A tyrosine near the end of the target's chain offers a partner both an aromatic ring and a hydroxyl group. It sits on a strand of an Sm domain-containing protein from Sulfolobaceae, and the binder to be fitted against this protein is a nanobody of 122 residues.

Target sequence: MSDAKIVLENLLDKSILIIVRWDIRIKGTLKGFDNHLNVLLTDAEEIIDETKSRKLGTIVIRGDSITYIYAVE

Starting nanobody: QVQLVESGGGSVQAGGSLRLSCAASGSISSFNLMGWYRQAPGKQRELVAAILSDGFALYADFVKGRFTISRDNAKNTVYLQMNSLKPEDTAVYYCKAQKGVIPRGGTLTNYWGQGTQVTVSS

This is the structural model for those sequences.
Amino acid sequence: MSDAKIVLENLLDKSILIIVRWDIRIKGTLKGFDNHLNVLLTDAEEIIDETKSRKLGTIVIRGDSITYIYAVE
Amino acid sequence: QVQLVESGGGSVQAGGSLRLSCAASGSISSFNLMGWYRQAPGKQRELVAAILSDGFALYADFVKGRFTISRDNAKNTVYLQMNSLKPEDTAVYYCKAQKGVIPRGGTLTNYWGQGTQVTVSS
């Protein structure tokens, strides 16, 4: 858990891709997180397929929903 | 340890095509994400395209269907097929490989290639 927080700290203000349960893919700018790994994203988009996305704006993703986080930038 | 070598860059006229290759010194199936990034003079490095270990690809908005990222695990190589090139695509293109995942993977490590120049003349 502390390793995840260290990595997230280094990703602040960067674009990340989060895979949530049921293979939902969300890309956005990481603006914050807490001790439960809930994350705040701005300019977030749900990536539906290679040609289609849906803008979500500013959202919080629950830490217990997150399967993977990729550093896009 | 991990080395990434880009090739396929060069000069082309607007509307032309190039295919970039990124050969890895280890098995590309061990990376969770591989991708192409570009940096033009005076600009920040930006994502062009990335491909996940399961084959899912994502693209920057400016690509608009012109580029296709793909992988060949047998050759340990990731490709970027670039069609309908525009002068604004002129940049150094870098390959990136990412090992590790959050929250399951301990560290998250990025490896970068040295870059290959793409120049598109009007």

All structures and outcomes here are computed, with a prediction model judging each mutant in place of an experiment. Numbering runs sequentially along each chain, without an antibody scheme, and CDR1, CDR2 and CDR3 are the nanobody's variable loops. Mutations are always in the nanobody. Each mutant is made from the running best and compared with it, beginning with the starting design, which the model cannot place on the target with confidence.

Problem. F56Y adds a hydroxyl to Phe56 in CDR2, which has no reliable contacts so far. What happens to predicted binding?

Solution. It gets weaker, and the starting design stays. The position of Tyr56 on the target is just as uncertain, so no contact explains the drop.

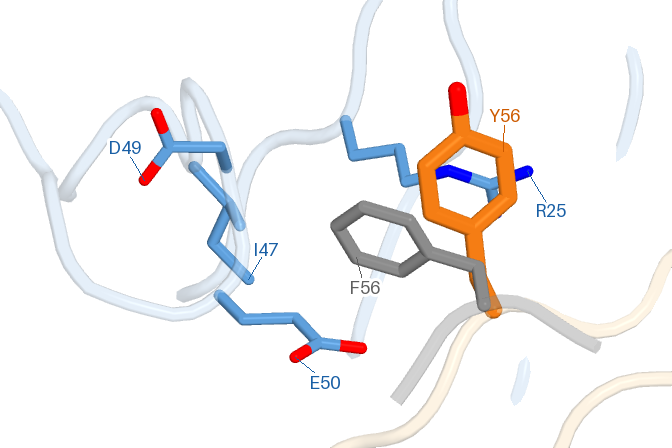
F56Y is shown with the old side chain in gray, the new one in orange, and target residues Arg25, Ile47, Asp49 and Glu50 in blue. These views use one predicted model apiece and draw its polar contacts as dashes; the discussion ignores those that don't recur across predictions.

Problem. Q98W, I102S and R104V change CDR3 residues that have no established partners. How does the mutant rank?

Solution. It ranks worse and is dropped. It adds a large ring, shortens a hydrophobic side chain and removes a charge, but with the complex still unsettled, no single change can be blamed.

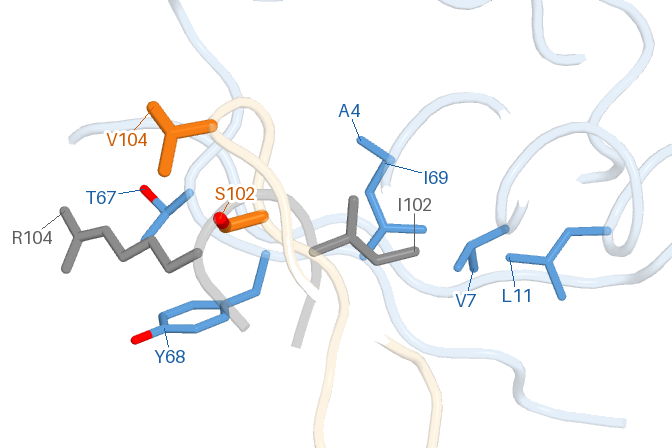
I102S and R104V are shown with target residues Ala4, Val7, Leu11, Thr67, Tyr68 and Ile69.

Problem. Ala57 in CDR2 has no known partner. What does the longer, polar side chain of A57Q do?

Solution. Computed binding stays about level, so Ala57 remains. Gln57 only grazes the target's Glu50, probably too lightly to matter.

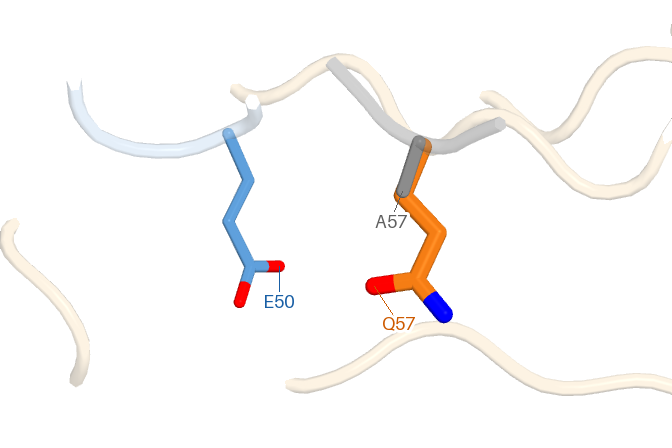
A57Q is shown with the target's Glu50.

Problem. K96Y puts an aromatic ring at the base of CDR3, where Lys96 has no dependable contact. Is it expected to help or hurt?

Solution. It is expected to hurt, and is discarded. The model still cannot place the nanobody, which leaves the cause open.

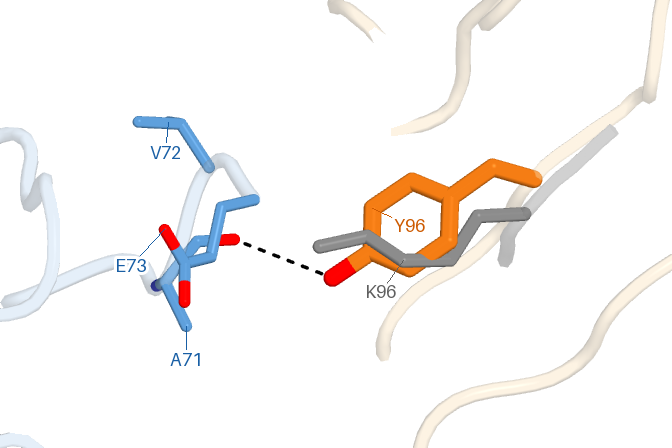
K96Y is shown with target residues Ala71, Val72 and Glu73.

Problem. L33K in CDR1 comes with P103Y and L108Y in CDR3, all at positions without settled contacts. How does the modelled interaction respond?

Solution. It gets weaker, and none of these is kept. The new lysine and tyrosines find no reliable partners, and their effects cannot be separated.

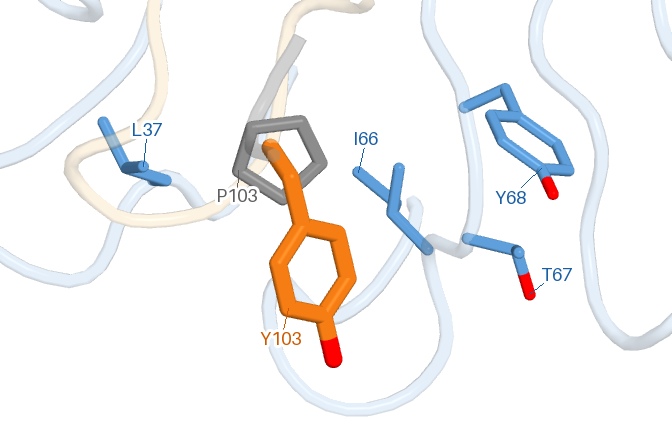
P103Y is shown with target residues Leu37, Ile66, Thr67 and Tyr68.

Problem. D54Y in CDR2 joins G106L and L108I in CDR3, again where the old contacts are unknown. Which way does computed binding move?

Solution. It goes down, leaving the starting design as the running best. The mutant is more hydrophobic overall, yet it finds no definite place on the target.

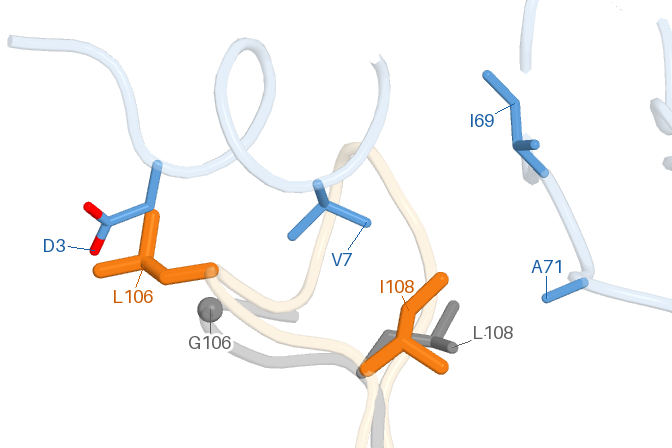
L108I and G106L are shown with target residues Asp3, Val7, Ile69 and Ala71.

Problem. A57T gives the unplaced Ala57 a small, branched side chain with a hydroxyl. How does it compare?

Solution. The ranking hardly moves, and alanine stays. Thr57 has no trustworthy contacts, and like glutamine it does little at this position.

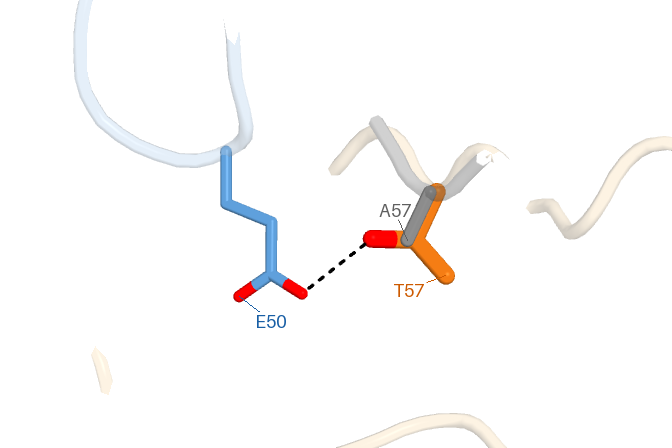
A57T is shown with the target's Glu50.

Problem. V101L lengthens Val101, a CDR3 residue with no established partner, by one carbon. What follows?

Solution. Predicted binding is far stronger, and this mutant becomes the running best. The nanobody now takes a definite position. Leu101 nestles against the target's helical Ala4, Val7 and Leu8 and against Ile69 on a strand, and its backbone hydrogen-bonds to the backbone of Ile69. Leucine probably reaches further into this hydrophobic patch than valine can, anchoring the loop beside the strand.

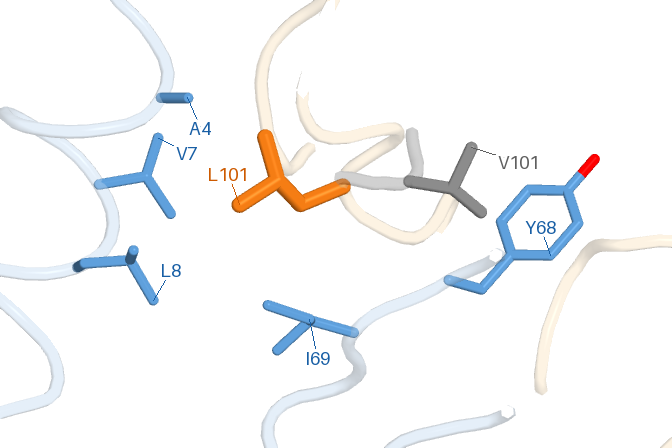
V101L is shown with target residues Ala4, Val7, Leu8, Tyr68 and Ile69.

Problem. Phe31 in CDR1 rests on the target's Tyr68, and its backbone hydrogen-bonds to the target's Tyr70. What is the effect of F31S?

Solution. The modelled interaction gets stronger, and Ser31 is carried forward. Serine keeps both contacts, although the nanobody's Lys96 loses a hydrogen bond to the backbone of target Ala71. The contacts do not explain the gain, but a small side chain may fit more easily beside Tyr68.

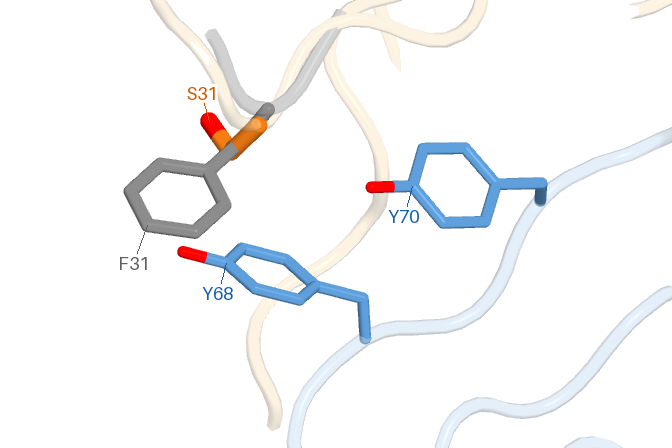
F31S is shown with target residues Tyr68 and Tyr70.

Problem. Tyr59 in CDR2 lies against the target's Glu50, and Pro103 in CDR3 against its Ile66. How do Y59D and P103Y fare together?

Solution. The mutant ranks far worse and is set aside. Asp59 holds no lasting contact, whereas Tyr103 touches target Leu37, Gly63 and Ile66 and forms a backbone-to-backbone hydrogen bond with Thr67. Aspartate may be repelled by Glu50, and losing proline may loosen CDR3. Either could outweigh the added contacts.

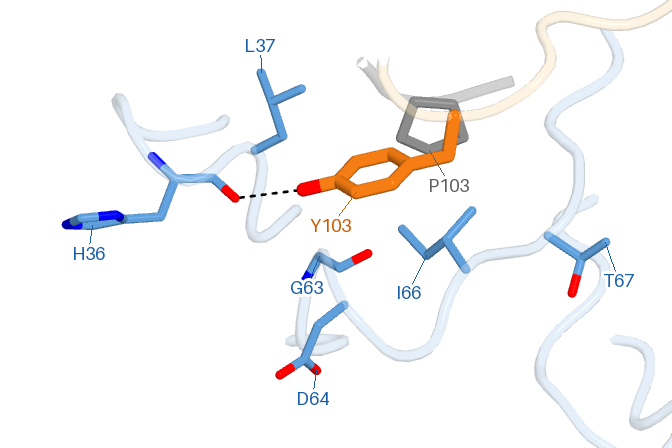
P103Y is shown with target residues His36, Leu37, Gly63, Asp64, Ile66 and Thr67.

Problem. Leu58 in CDR2 touches the target's Ile47, Leu101 fills the hydrophobic patch and bonds to Ile69, and Pro103 meets Ile66. What comes of L58N, L101P and P103Y?

Solution. Computed binding goes down sharply, and the running best is unchanged. The model can no longer place the nanobody. Pro101 is a plausible cause, since proline lacks both leucine's reach and a backbone NH for hydrogen bonding, but the other mutations may contribute.

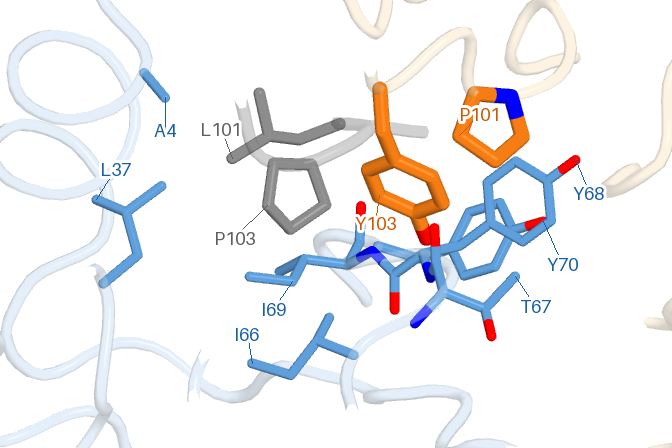
P103Y and L101P are overlaid on the earlier design's pose, with target residues Ala4, Leu37, Ile66, Thr67, Tyr68, Ile69 and Tyr70.

Problem. In CDR3, Ile102 leans on the target's Tyr68, and Leu108 on its Val7 and Tyr70. Are I102E and L108M expected to help or hurt?

Solution. Together they are expected to help, and both enter the running best. Glu102 still lies against Tyr68, while Met108 keeps leucine's partners and adds target Leu11. The nanobody's Leu58 also gains contact with target Val72. Flexible methionine may follow the helix surface better, and glutamate can pack with its stem while leaving its charge in water, but neither is tested alone.

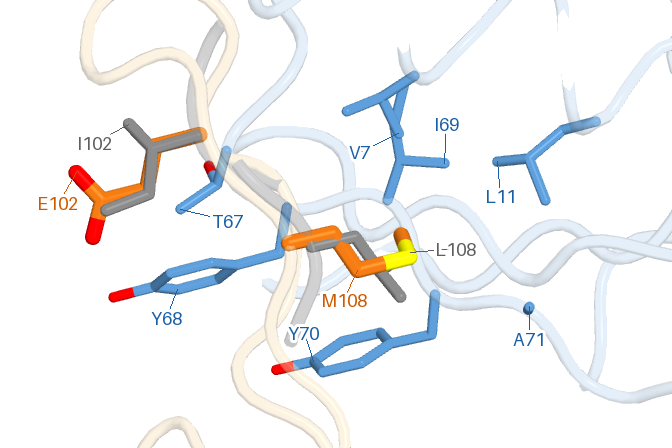
L108M and I102E are shown with target residues Val7, Leu11, Thr67, Tyr68, Ile69, Tyr70 and Ala71.

Problem. Leu101 contacts the target's Ala4, Val7, Leu8 and Ile69, and Glu102 its Tyr68. What happens with L101P and E102I?

Solution. Predicted binding is much weaker, so both are rejected. Once again the complex has no reliable arrangement. Ile102 was present in earlier, well-placed designs, so suspicion falls mainly on proline, which probably disrupts both the packing and the backbone pairing at position 101.

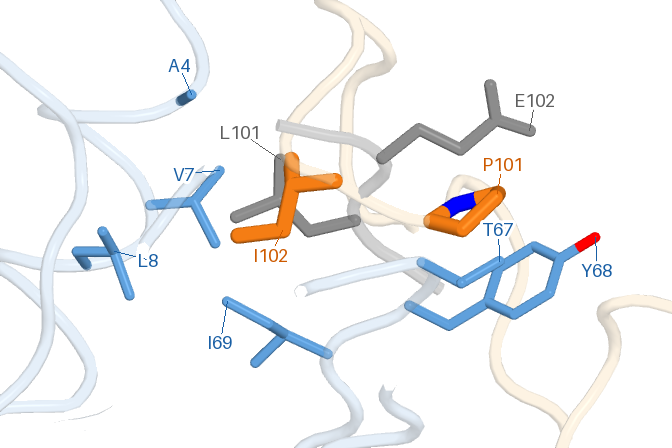
L101P and E102I are shown with target residues Ala4, Val7, Leu8, Thr67, Tyr68 and Ile69.

Problem. Asn32 in CDR1 brushes the target's Tyr70, Phe56 covers its Leu17, Arg25 and Ile47, and Gly106 skims its Asp3 and Ala4. How does a mutant with N32D, F56Y and G106A rank?

Solution. It ranks better and takes over as the running best. Asp32 and Ala106 have no persistent contacts, and Tyr56 retains only Ile47. Elsewhere, Ser31 gains a hydrogen bond to target Tyr68, while Tyr59 leaves target Glu50 and Met108 leaves target Leu11. These shifts give no clear explanation, though the loops may settle more favorably. F56Y alone ranked worse in the starting design, so either its effect depends on context or its companions supply the gain.

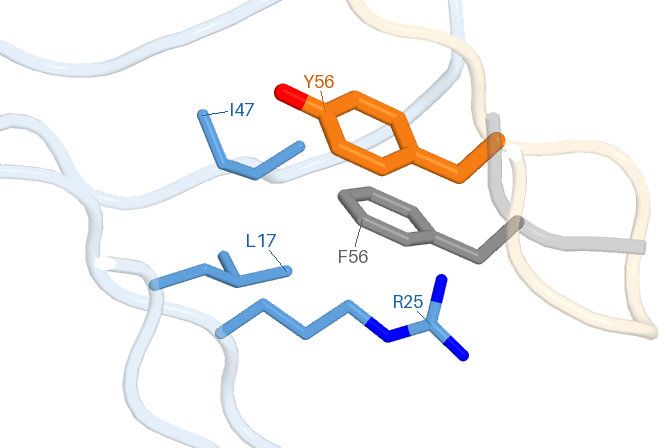
F56Y is shown with target residues Leu17, Arg25 and Ile47.

Problem. Ser31 now touches and hydrogen-bonds to the target's Tyr68, with its backbone bonded to Tyr70. What does S31F do in this setting?

Solution. The modelled interaction gets weaker, and serine stays. Phe31 keeps the packing and the backbone bond but has no hydroxyl to offer Tyr68. Serine was also favored before that bond appeared, so its small size probably matters too.

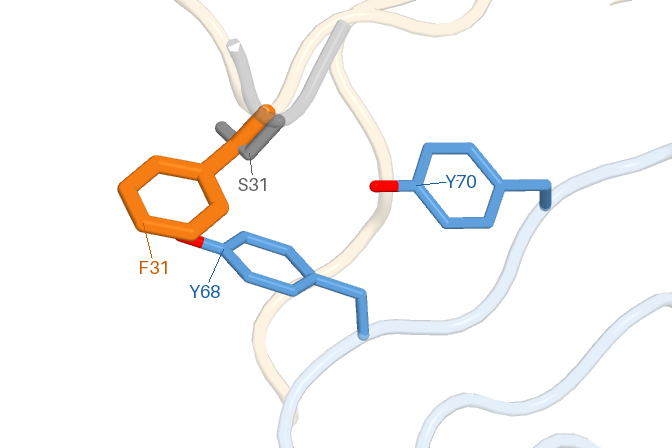
S31F is shown with target residues Tyr68 and Tyr70.

Problem. Leu58 now sits against the target's Lys27 and Val72. What does moving its branch point with L58I do?

Solution. Computed binding is essentially unchanged, and Leu58 is retained. Ile58 has the same partners, suggesting that this spot accepts either shape. The hydrogen bond from Ser31 to target Tyr68 disappears without evident cost, a further sign that it is only part of serine's advantage.

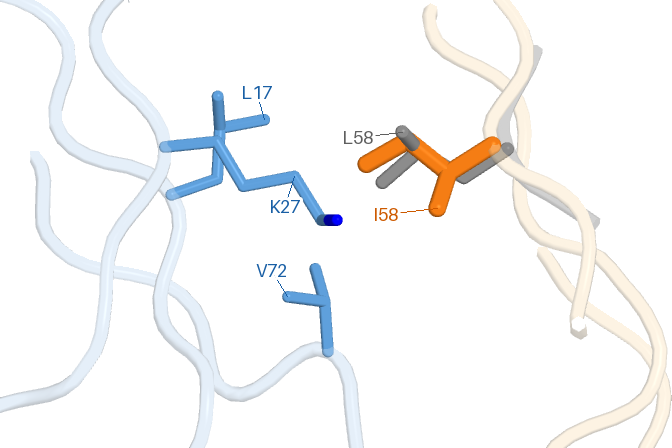
L58I is shown with target residues Leu17, Lys27 and Val72.

Problem. Pro103 rests on the target's Ile66. How does P103V, a swap between nonpolar residues of similar size, affect predicted binding?

Solution. It becomes far weaker, and proline stays. Val103 touches target Leu37 as well as Ile66, and Glu102 gains a hydrogen bond to target Tyr68, so the contacts do not account for the loss. Proline's ring probably holds CDR3 in a suitable shape, which would also fit the poorer ranking of every mutant containing P103Y.

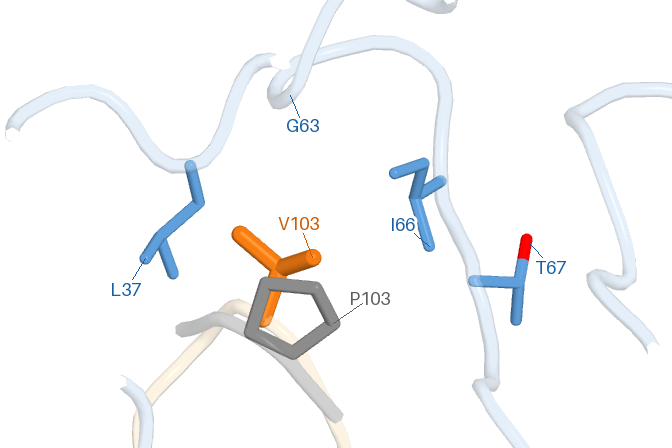
P103V is shown with target residues Leu37, Gly63, Ile66 and Thr67.

The best design overall carries F31S, N32D, F56Y, V101L, I102E, G106A and L108M. It ranks far better than the start, and its interface is predicted with confidence.

Final nanobody: QVQLVESGGGSVQAGGSLRLSCAASGSISSSDLMGWYRQAPGKQRELVAAILSDGYALYADFVKGRFTISRDNAKNTVYLQMNSLKPEDTAVYYCKAQKGLEPRGATMTNYWGQGTQVTVSS

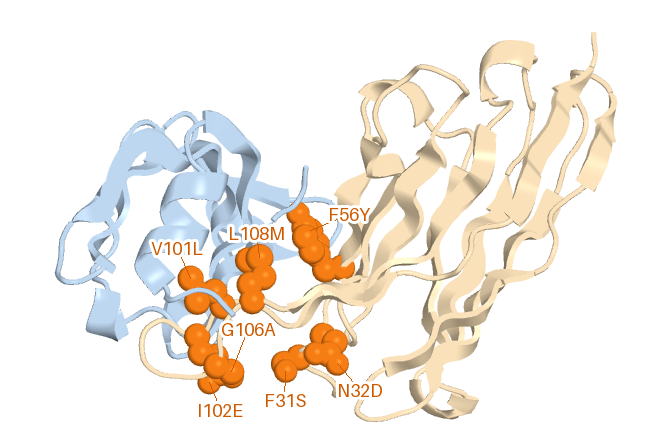
The whole final complex is shown with the target in pale blue, the nanobody in pale orange, and the side chains that differ from the start as orange spheres.

The predictions favor a binder that follows the target from Ile66 to Glu73 and reaches the neighboring helix. The clearest preference is for leucine at nanobody position 101, filling the patch of target Ala4, Val7, Leu8 and Ile69 while pairing with the strand's backbone. Proline is favored at 103, against target Ile66, and a small serine at 31, beside target Tyr68, which Glu102 also touches. The target's Tyr70 is surrounded by the nanobody's hydrophobic Leu33, Leu52 and Met108 and by Gln98, which also hydrogen-bonds to the backbone of target Ala71.

Further out, the model pairs the nanobody's acidic Asp54 with target Arg25 in a salt bridge and lays the ring of Tyr56 on target Ile47. Leucine or isoleucine suits position 58, against target Lys27 and Val72. Framework residues Tyr37 and Leu47 cover the end of the target chain, with Tyr37 hydrogen-bonding to the backbone of Glu73, though neither is varied here.

The predictions argue against valine or proline at 101, phenylalanine at 31, and giving up proline at 103, even for a residue that touches more of the target.